# A three-helix minibinder on a HIT domain-containing protein

The target is a HIT domain-containing protein, and the binder is a minibinder of 78 residues. In each step, mutations were introduced into the parent, meaning the best design so far.

Target sequence: MTLFSKIVAGEIPSYRCAENEEFYAFLDISPLSQGHTLVIPKREEDYFFDLTDEELSRMMVFTKRVARAIKTAFPCLKVGMAVLGLEVNHAHIHLVPMKTEGDMDFRKEKLQLSAEEMQQTAHKILTTFEAEK

Starting binder sequence: MSRVERALRLAYEFKRAMRRNPAEARELRIEIKMLVQYYFEDLGSRPEVNALLDALDRRNTEKTIRYLRRFLAAERRR

Modelled complex:
């Protein structure tokens, strides 16, 4: 069972941003910027490009909705998207609120936000996500 | 087993994995950080929690274990 499968199962806590039957979105605890969110399939799959065409299609629609919620909840110019996958063996999409291209530099020092800041951030995204259609 | 005890057990596994299994070490570090970020703010002062999070970010296994032992000792005195 992967780290992210434990999060989906509720065995490890997370700052939930969005969820449906197939997908889960939660804050990256080592964020590049406030609102840096991970989108994952609940089905355990290591390599992002081994997801089925149908799963990828539905995942991208879910991801779009999450990105719109992030942009509404936080002032940024655009939400950046990246797939990497070398740290955790569970397919995931990074969504990063950007004010500059440097916000997508995964080598830079990460933010250290309080639990209160993280909880407030996730709550803003979740309520915005749930209000969208 | 308390969340502090679980985090400390994971920290010893993290230390062992650092040279032998880098993929396991990365996931263990993240798991410990999630437990600390989510559960520990009410267990100690903000500077103490931030110091532990910094040790995790720097992959400093000795400081990580030392700080977790302090949280455990404080928990047991309650």
């Amino acid at each position: 069972m992967t780290l992210f499968s434990k999060i989906v199962a509720g065995e490890i806590p997370s700052y939930r941003c969005a969820e449906n039957e197939e997908f889960y979105a939660f804050l990256d605890i080592s964020p590049l910027s406030q609102g840096h969110t991970l989108v994952i399939p609940k089905r355990e799959e290591d390599y992002f490009f081994d997801l089925t065409d149908e799963e990828l299609s539905r995942m991208m629609v879910f991801t779009k909705r999450v990105a719109r919620a992030i942009k509404t909840a936080f002032p940024c110019l655009k939400v950046g998207m990246a797939v990497l996958g070398l740290e955790v063996n569970h397919a995931h999409i990074h969504l990063v609120p950007m004010k500059t291209e440097g916000d997508m530099d995964f080598r830079k020092e990460k933010l250290q936000l309080s639990a209160e800041e993280m909880q407030q951030t996730a709550h803003k995204i979740l309520t915005t996500f749930e209000a969208e259609k | 087993m308390s969340r502090v005890e679980r985090a400390l057990r994971l920290a010893y596994e993290f230390k062992r994995a650092m040279r032998r299994n880098p993929a396991e070490a990365r996931e263990l570090r993240i798991e410990i950080k999630m437990l600390v970020q989510y559960y520990f703010e009410d267990l100690g002062s903000r500077p103490e929690v931030n110091a532990l999070l910094d040790a995790l970010d720097r992959r400093n296994t000795e400081k990580t274990i030392r700080y977790l032992r302090r949280f455990l000792a404080a928990e047991r005195r309650r």

The structures described here are computed models, and whether each mutation strengthened, weakened or preserved binding was likewise judged by computation, not by experiment.

## The middle of helix 2

The first step combined Arg26His/Glu31Phe/Met34Ile/Leu35Phe, all in helix 2 of the binder. In the parent, Arg26 hydrogen-bonded to the backbone of the target's Leu86 and lay against Glu87. Glu31 rested on Leu3 and Ile12 and formed a salt bridge with Lys6. Met34 filled a hydrophobic site made by Ile7, Ile12 and Ile29, while Leu35 only grazed Pro13. Introduced together into the binder, the four mutations gave a predicted affinity that was plainly compromised, so the parent was kept. Phe31 still covered Leu3 and Ile12 but could not pair with Lys6, and Ile34 exchanged Ile7 for Pro13. Loss of the charge pair probably contributed, though the four changes cannot be separated.

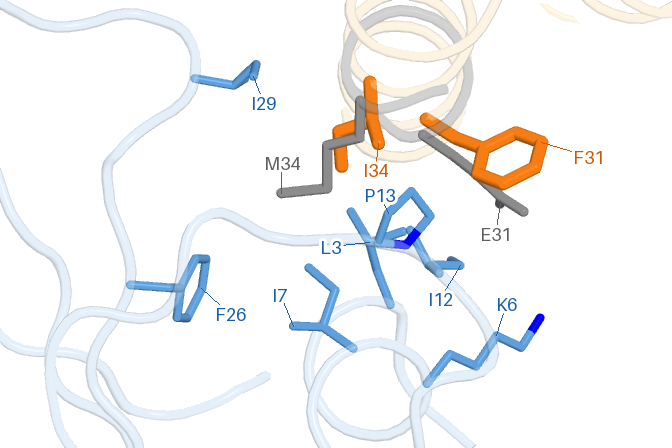
Binder mutations Met34Ile and Glu31Phe near the target's Leu3, Lys6, Ile7, Ile12 and Ile29, with the old side chains gray, the new ones orange and the target's residues blue. Throughout, dashed lines are the polar contacts of just the one model drawn; a bond that most other predictions lack is treated as absent in the text.

The next step changed Glu31 alone, to proline: Glu31Pro. The glutamate being replaced was the one that paired with the target's Lys6 and lay over Leu3 and Ile12. With this mutation made, binding to the target would probably be severely compromised, and the parent remained in place. The model gave no reliable placement of the binder, so no new contacts can be described. Proline fits poorly inside a helix, which is a likely reason, along with the lost charge.

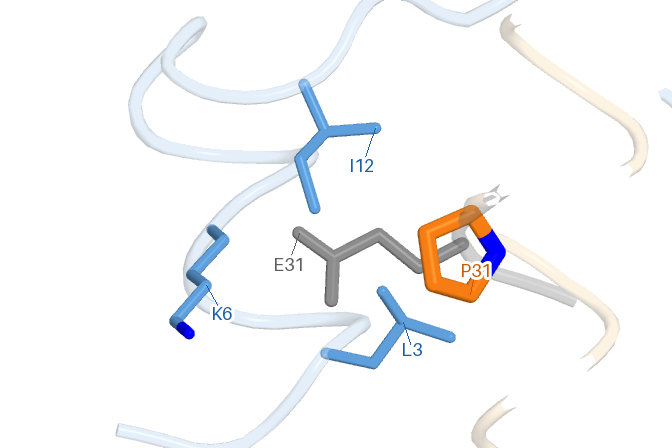
Binder mutation Glu31Pro beside the target's Leu3, Lys6 and Ile12.

The same residue was then changed to arginine, Glu31Arg, placing a long, positively charged side chain where the acidic one had met Lys6, Leu3 and Ile12. What this variant did to predicted binding, relative to the parent, was reduce it greatly, and it was not carried forward. Again the binder could not be placed with confidence. Arginine and the target's Lys6 carry the same charge, so repulsion in place of attraction is a reasonable inference.

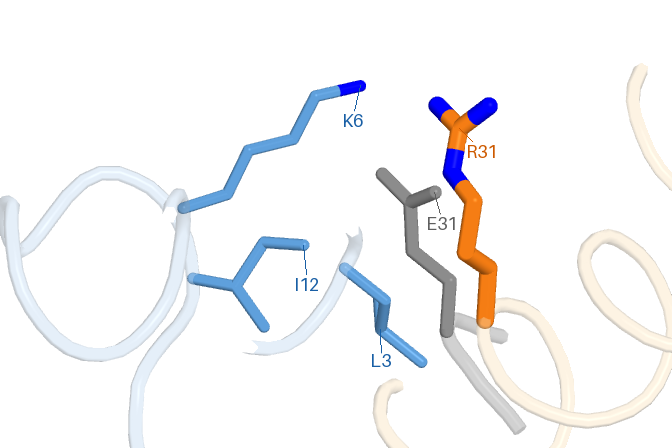
Binder mutation Glu31Arg beside the target's Leu3, Lys6 and Ile12.

## From helix 2 into the following loop

Gln37Met/Tyr38Lys/Leu53Ile/Asp54Ser changed two residues late in helix 2 and two in helix 3. Gln37 made a hydrogen bond to the target's Tyr15 through its own backbone, touched that tyrosine, and used its side chain to reach the backbone of Leu113. Tyr38 lay against Pro13 and Tyr15; Leu53 and Asp54 were only marginally in contact with Gln112. Introduced into the binder, this set gave a predicted affinity that was about the same, and the parent was retained. Met37 moved onto Ile29, while Lys38 kept Pro13 and Tyr15 and added a hydrogen bond to the backbone of Ser14. The gains may have offset the lost polar contacts of Gln37.

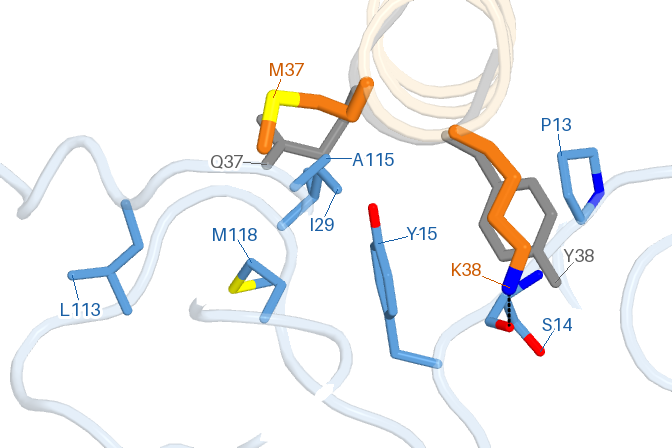
Binder mutations Gln37Met and Tyr38Lys near the target's Pro13, Ser14, Tyr15, Ile29 and Leu113.

Phe40Pro altered a residue near the end of helix 2 that had no lasting contact with the target. If it were made, binding would probably be compromised, a plain loss, and the parent stood. Pro40 itself came marginally close to Ala115, but neighbors suffered: Gln37 lost its packing against Tyr15 and its hydrogen bond to the backbone of Leu113, and Tyr39 left Pro13. Disturbance of the helix by proline would account for this indirect damage.

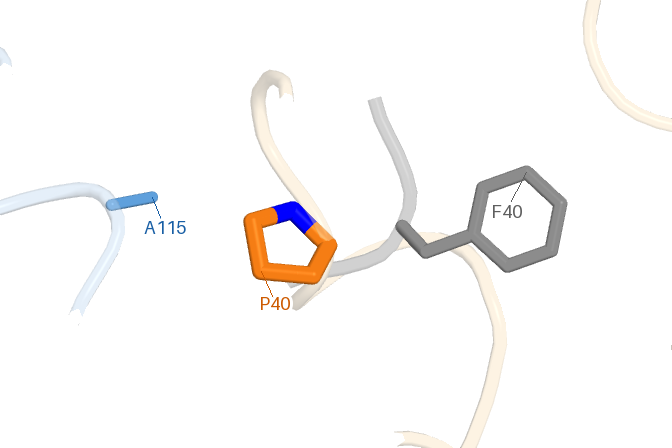
Binder mutation Phe40Pro near the target's Ala115.

Glu41Arg lay in the loop after helix 2. Glu41 hydrogen-bonded to the backbone of the target's Ala115 and Glu116 and also rested on Ala115. What the mutation did to predicted binding, relative to the parent, was reduce it plainly, so it was set aside. Arg41 turned to the backbone of Leu113 and to Ser114, and Gln37 lost its own bond to Leu113 as well as its packing on Tyr15. The new arginine probably displaced a useful neighbor instead of adding to it.

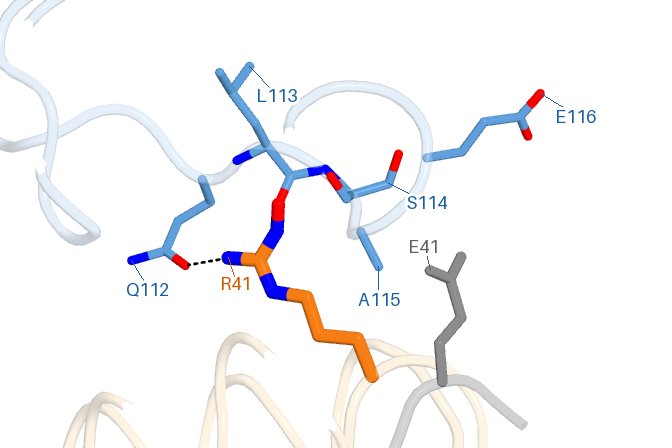
Binder mutation Glu41Arg near the target's Leu113, Ser114, Ala115 and Glu116.

Tyr39Leu replaced an aromatic residue of helix 2 whose only listed partner was the target's Pro13. Introduced into the binder, it gave a predicted affinity that was badly compromised, and the parent was unchanged. No dependable arrangement of the complex emerged. Leucine keeps the hydrophobic character but loses the aromatic ring, which suggests that the ring mattered against proline; the missing contacts leave this tentative.

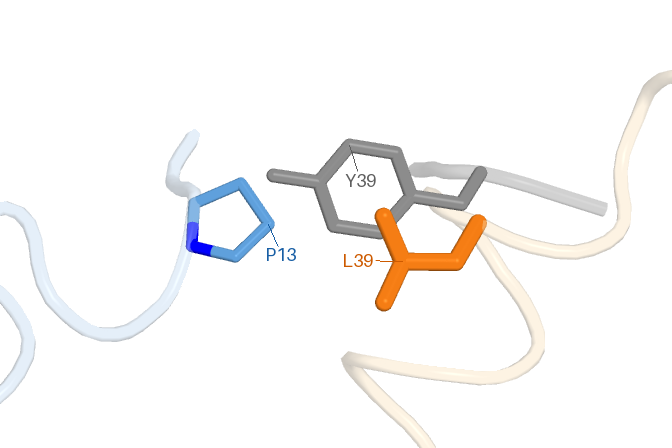
Binder mutation Tyr39Leu beside the target's Pro13.

## Helices 1 and 2 against the target's first residues

Arg6Asp/Glu27Ile/Glu31Ala/Tyr38Trp spanned two helices. Arg6, in helix 1, hydrogen-bonded to the backbone of the target's Glu11. In helix 2, Glu27 lay on Val88 and bonded to the backbone of Asn89, Glu31 held Lys6, Leu3 and Ile12, and Tyr38 covered Pro13 and Tyr15. If all four were made, binding would probably be compromised, again plainly, and the parent was kept. The binder shifted on the target. Asp6 made no lasting contact, Ile27 moved to Leu3 and Ile29, and Ala31 came only marginally near Ile12 and Pro13, while Trp38 kept both of its partners. A new salt bridge from Glu13 to Lys6 evidently did not compensate for the polar contacts lost elsewhere.

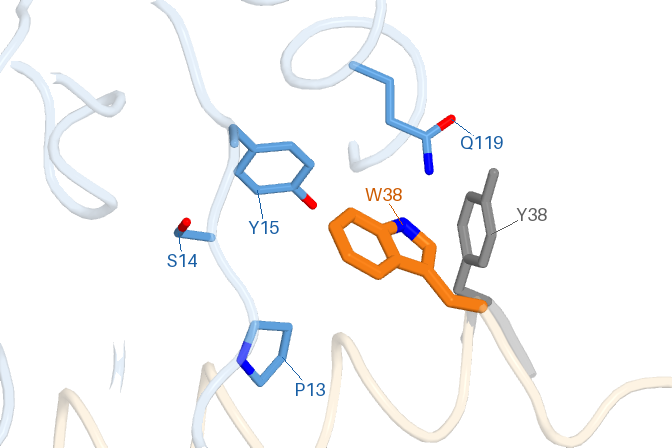
Binder mutation Tyr38Trp near the target's Pro13, Ser14 and Tyr15, with the old binder laid onto the new pose.

Met34Phe changed the helix 2 residue that sat among the target's Ile7, Ile12 and Ile29. What this single mutation did to predicted binding, relative to the parent, was improve it greatly, and the variant became the new parent. Phe34 kept all three isoleucines and added Phe26 and Ser14. Its larger aromatic side chain probably filled the hydrophobic site more completely.

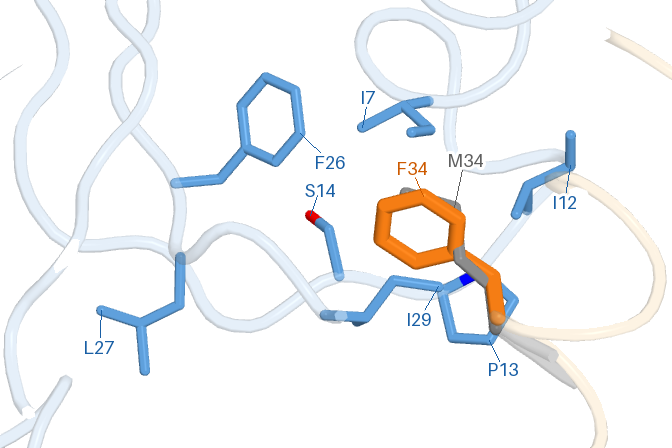
Binder mutation Met34Phe near the target's Ile7, Ile12, Ser14, Phe26 and Ile29.

## The polar flanks of helix 2

Ala23Met/Arg29Gln/Lys33Arg/Tyr38Gln was made on the Phe34 parent. Ala23 scarcely met the target's Asn89, Arg29 formed a salt bridge with Glu87, Lys33 lay on Ile29 and hydrogen-bonded to Ser30, and Tyr38 covered Pro13, Ser14 and Tyr15. Introduced together, they gave a predicted affinity that was severely compromised, and the Phe34 parent was retained. The complex could not be modelled reliably. Loss of the Arg29 charge and of the Tyr38 ring are both plausible causes, but neither was isolated.

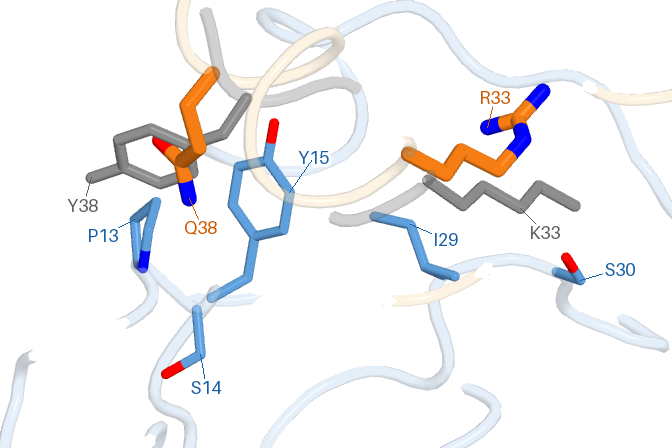
Binder mutations Tyr38Gln and Lys33Arg near the target's Pro13, Ser14, Tyr15, Ile29 and Ser30.

Lys33Leu then tested one of those positions alone, replacing the lysine that touched the target's Ile29 and hydrogen-bonded to Ser30. If it were made, binding would probably be severely compromised, and the parent stayed. Leu33 remained on Ile29 but could not bond to Ser30. Contacts also thinned nearby, with Gln37 leaving Tyr15, Tyr38 leaving Ser14 and Glu41 leaving Ser114. The likely reason is that leucine supplies the greasy half of lysine's role without the polar half.

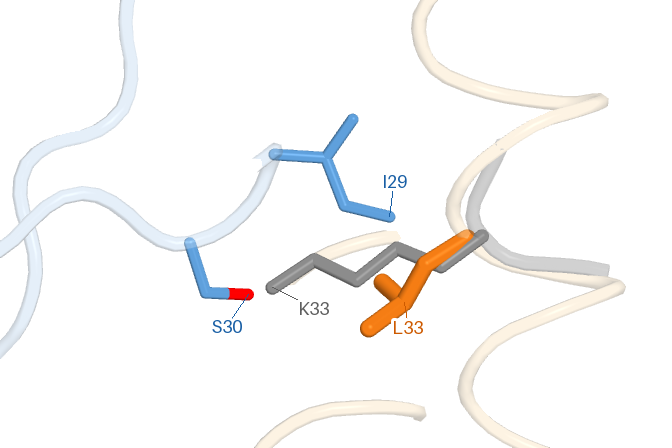
Binder mutation Lys33Leu beside the target's Ile29 and Ser30.

## Helix 3 and the end of helix 2

Asp57Gln replaced a helix 3 residue that made only slight contact with the target's Gln112. What it did to predicted binding, relative to the parent, was reduce it greatly, so it was dropped. Gln57 made an equally slight contact with Ser30. Glu27 lost its hydrogen bonds to the backbone of Leu3 and Asn89 and its packing on Val88, yet Tyr38 and Arg46 gained backbone hydrogen bonds. These mixed changes do not clearly explain so large a loss.

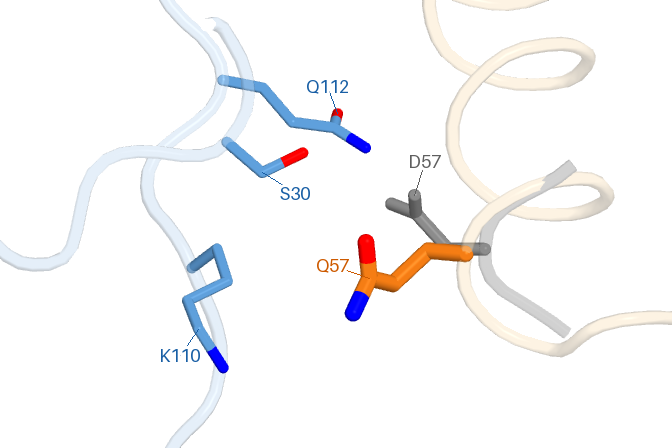
Binder mutation Asp57Gln near the target's Ser30 and Gln112.

Gln37Asn shortened a polar residue of helix 2. In this parent, Gln37 touched the target's Tyr15 and Ile29, bonded to Tyr15 through its backbone, and reached the backbone of Leu113 with its side chain. Introduced into the binder, the mutation gave a predicted affinity that was plainly improved, and it was carried forward with Phe34. Asn37 still hydrogen-bonded to Tyr15 and to the backbone of Leu113, and still lay on Ile29. A shorter amide evidently sufficed here, although the contacts do not show why it was better.

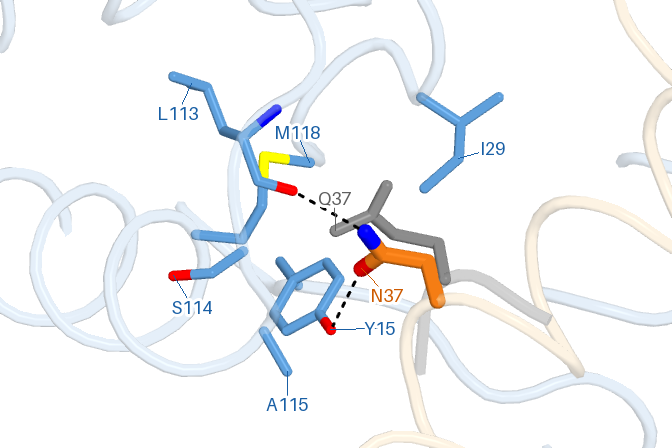
Binder mutation Gln37Asn near the target's Tyr15, Ile29 and Leu113.

## The hydrophobic site around binder residue 34

Glu31Thr/Phe34Leu/Tyr38Leu/Asp57Lys changed four positions already met. Glu31 paired with the target's Lys6, Phe34 filled the site of Ile7, Ile12, Ser14, Phe26 and Ile29, Tyr38 covered Pro13 and Tyr15, and Asp57 brushed Gln112. If they were made together, binding would probably be severely compromised, and the Phe34/Asn37 parent remained. No trustworthy pose resulted. The set removed an acidic partner for Lys6 and two aromatic rings, any of which could have contributed.

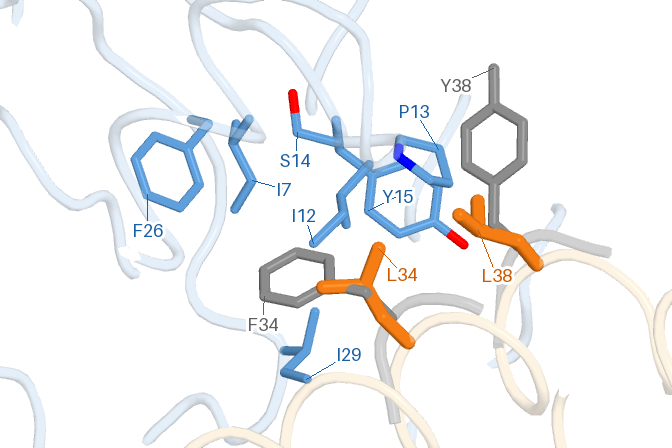
Binder mutations Phe34Leu and Tyr38Leu near the target's Ile7, Ile12, Pro13, Tyr15, Phe26 and Ile29.

Glu31Asp/Phe34Ile/Leu35Phe/Leu53Val kept an acid at position 31 but shortened it, and replaced Phe34 in the same hydrophobic site. Leu35 lay against the target's Pro13, and Leu53, in helix 3, only skimmed Gln112. What this set did to predicted binding, relative to the parent, was reduce it greatly, and it was rejected. The binder's placement was again uncertain. Isoleucine is smaller than phenylalanine and may have filled the site less well, but the combination hides its separate effect.

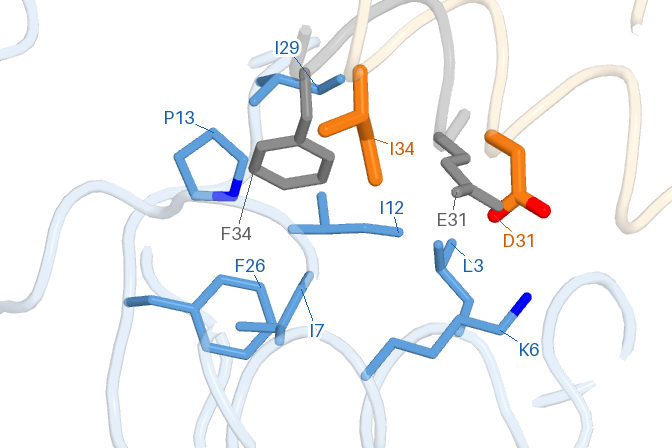
Binder mutations Phe34Ile and Glu31Asp near the target's Leu3, Lys6, Ile7, Ile12, Phe26 and Ile29.

Arg3Asn/Phe34Met/Leu35Ile/Pro47Glu returned methionine to position 34. Arg3 in helix 1 and Pro47 in helix 3 had no lasting contact with the target; Phe34 and Leu35 had the partners just described. Introduced together, these mutations gave a predicted affinity that was plainly improved, and the variant became the parent. Met34 touched the same five target residues as Phe34, Ile35 met Pro13 only lightly, and Leu53 now rested on Gln112. Asn3 and Glu47 stayed free of the target. The contacts do not reveal which change helped.

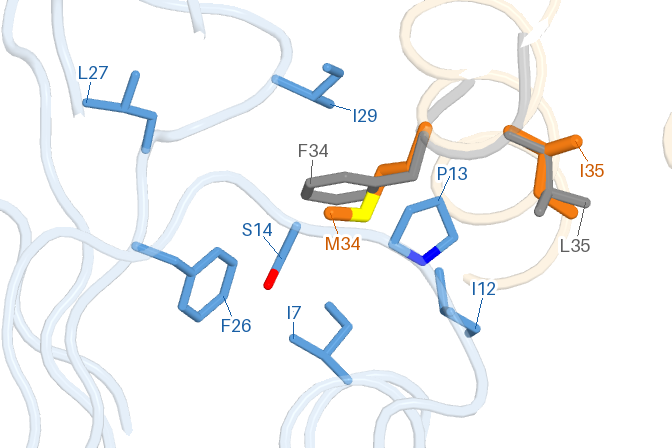
Binder mutations Phe34Met and Leu35Ile near the target's Ile7, Ile12, Pro13, Ser14, Phe26 and Ile29.

That last variant was the best design overall, predicted to bind far better than the starting one. It differs from the start by Arg3Asn/Leu35Ile/Gln37Asn/Pro47Glu, with residue 34 once more methionine.

Final binder sequence: MSNVERALRLAYEFKRAMRRNPAEARELRIEIKMIVNYYFEDLGSREEVNALLDALDRRNTEKTIRYLRRFLAAERRR

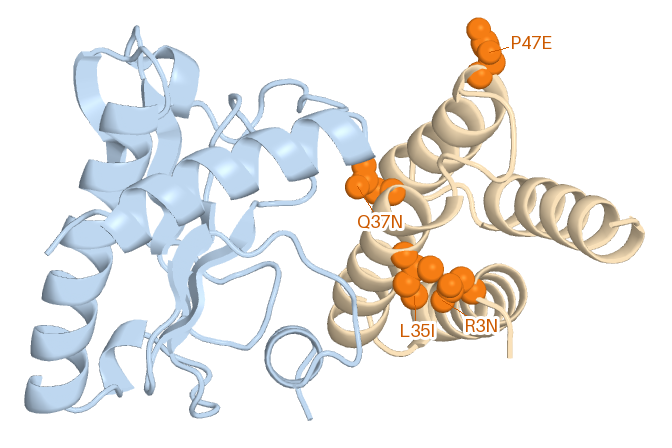
The whole final complex, with the target pale blue, the binder pale orange and the side chains that differ from the start shown as orange spheres.

## What this target wants from a binder

The predictions favor a helix 2 that presents a large hydrophobic side chain at position 34 to the target's Ile7, Ile12, Phe26 and Ile29. Phenylalanine was a large improvement when tested alone, and methionine served well in the final combination, so the two are not ranked cleanly. Isoleucine and leucine appeared only in losing combinations.

At position 31 they favor glutamate, which pairs with the target's Lys6 while covering Leu3 and Ile12. Proline and arginine each failed alone; phenylalanine, alanine, threonine and aspartate failed only in company. Lysine at 33 is favored for joining Ile29 to Ser30, since leucine alone was costly. At 37, a small polar asparagine is favored, although methionine was tolerated within a neutral set.

Tyrosine at 39 is favored against Pro13. The case for tyrosine at 38 is softer: lysine was tolerated in combination, while tryptophan, glutamine and leucine all came with losses. Glutamate at 41 is favored for the backbone of Ala115 and Glu116, even though it sits near the acidic Glu116; arginine there was worse. Arg6, Arg26, Glu27 and Arg29 add polar contacts in the final model, but their replacements were never tested alone.

The predictions also advise against proline at 31 or 40, and against assuming that a residue with little contact is free to change: Asp57Gln alone was predicted to cost a great deal.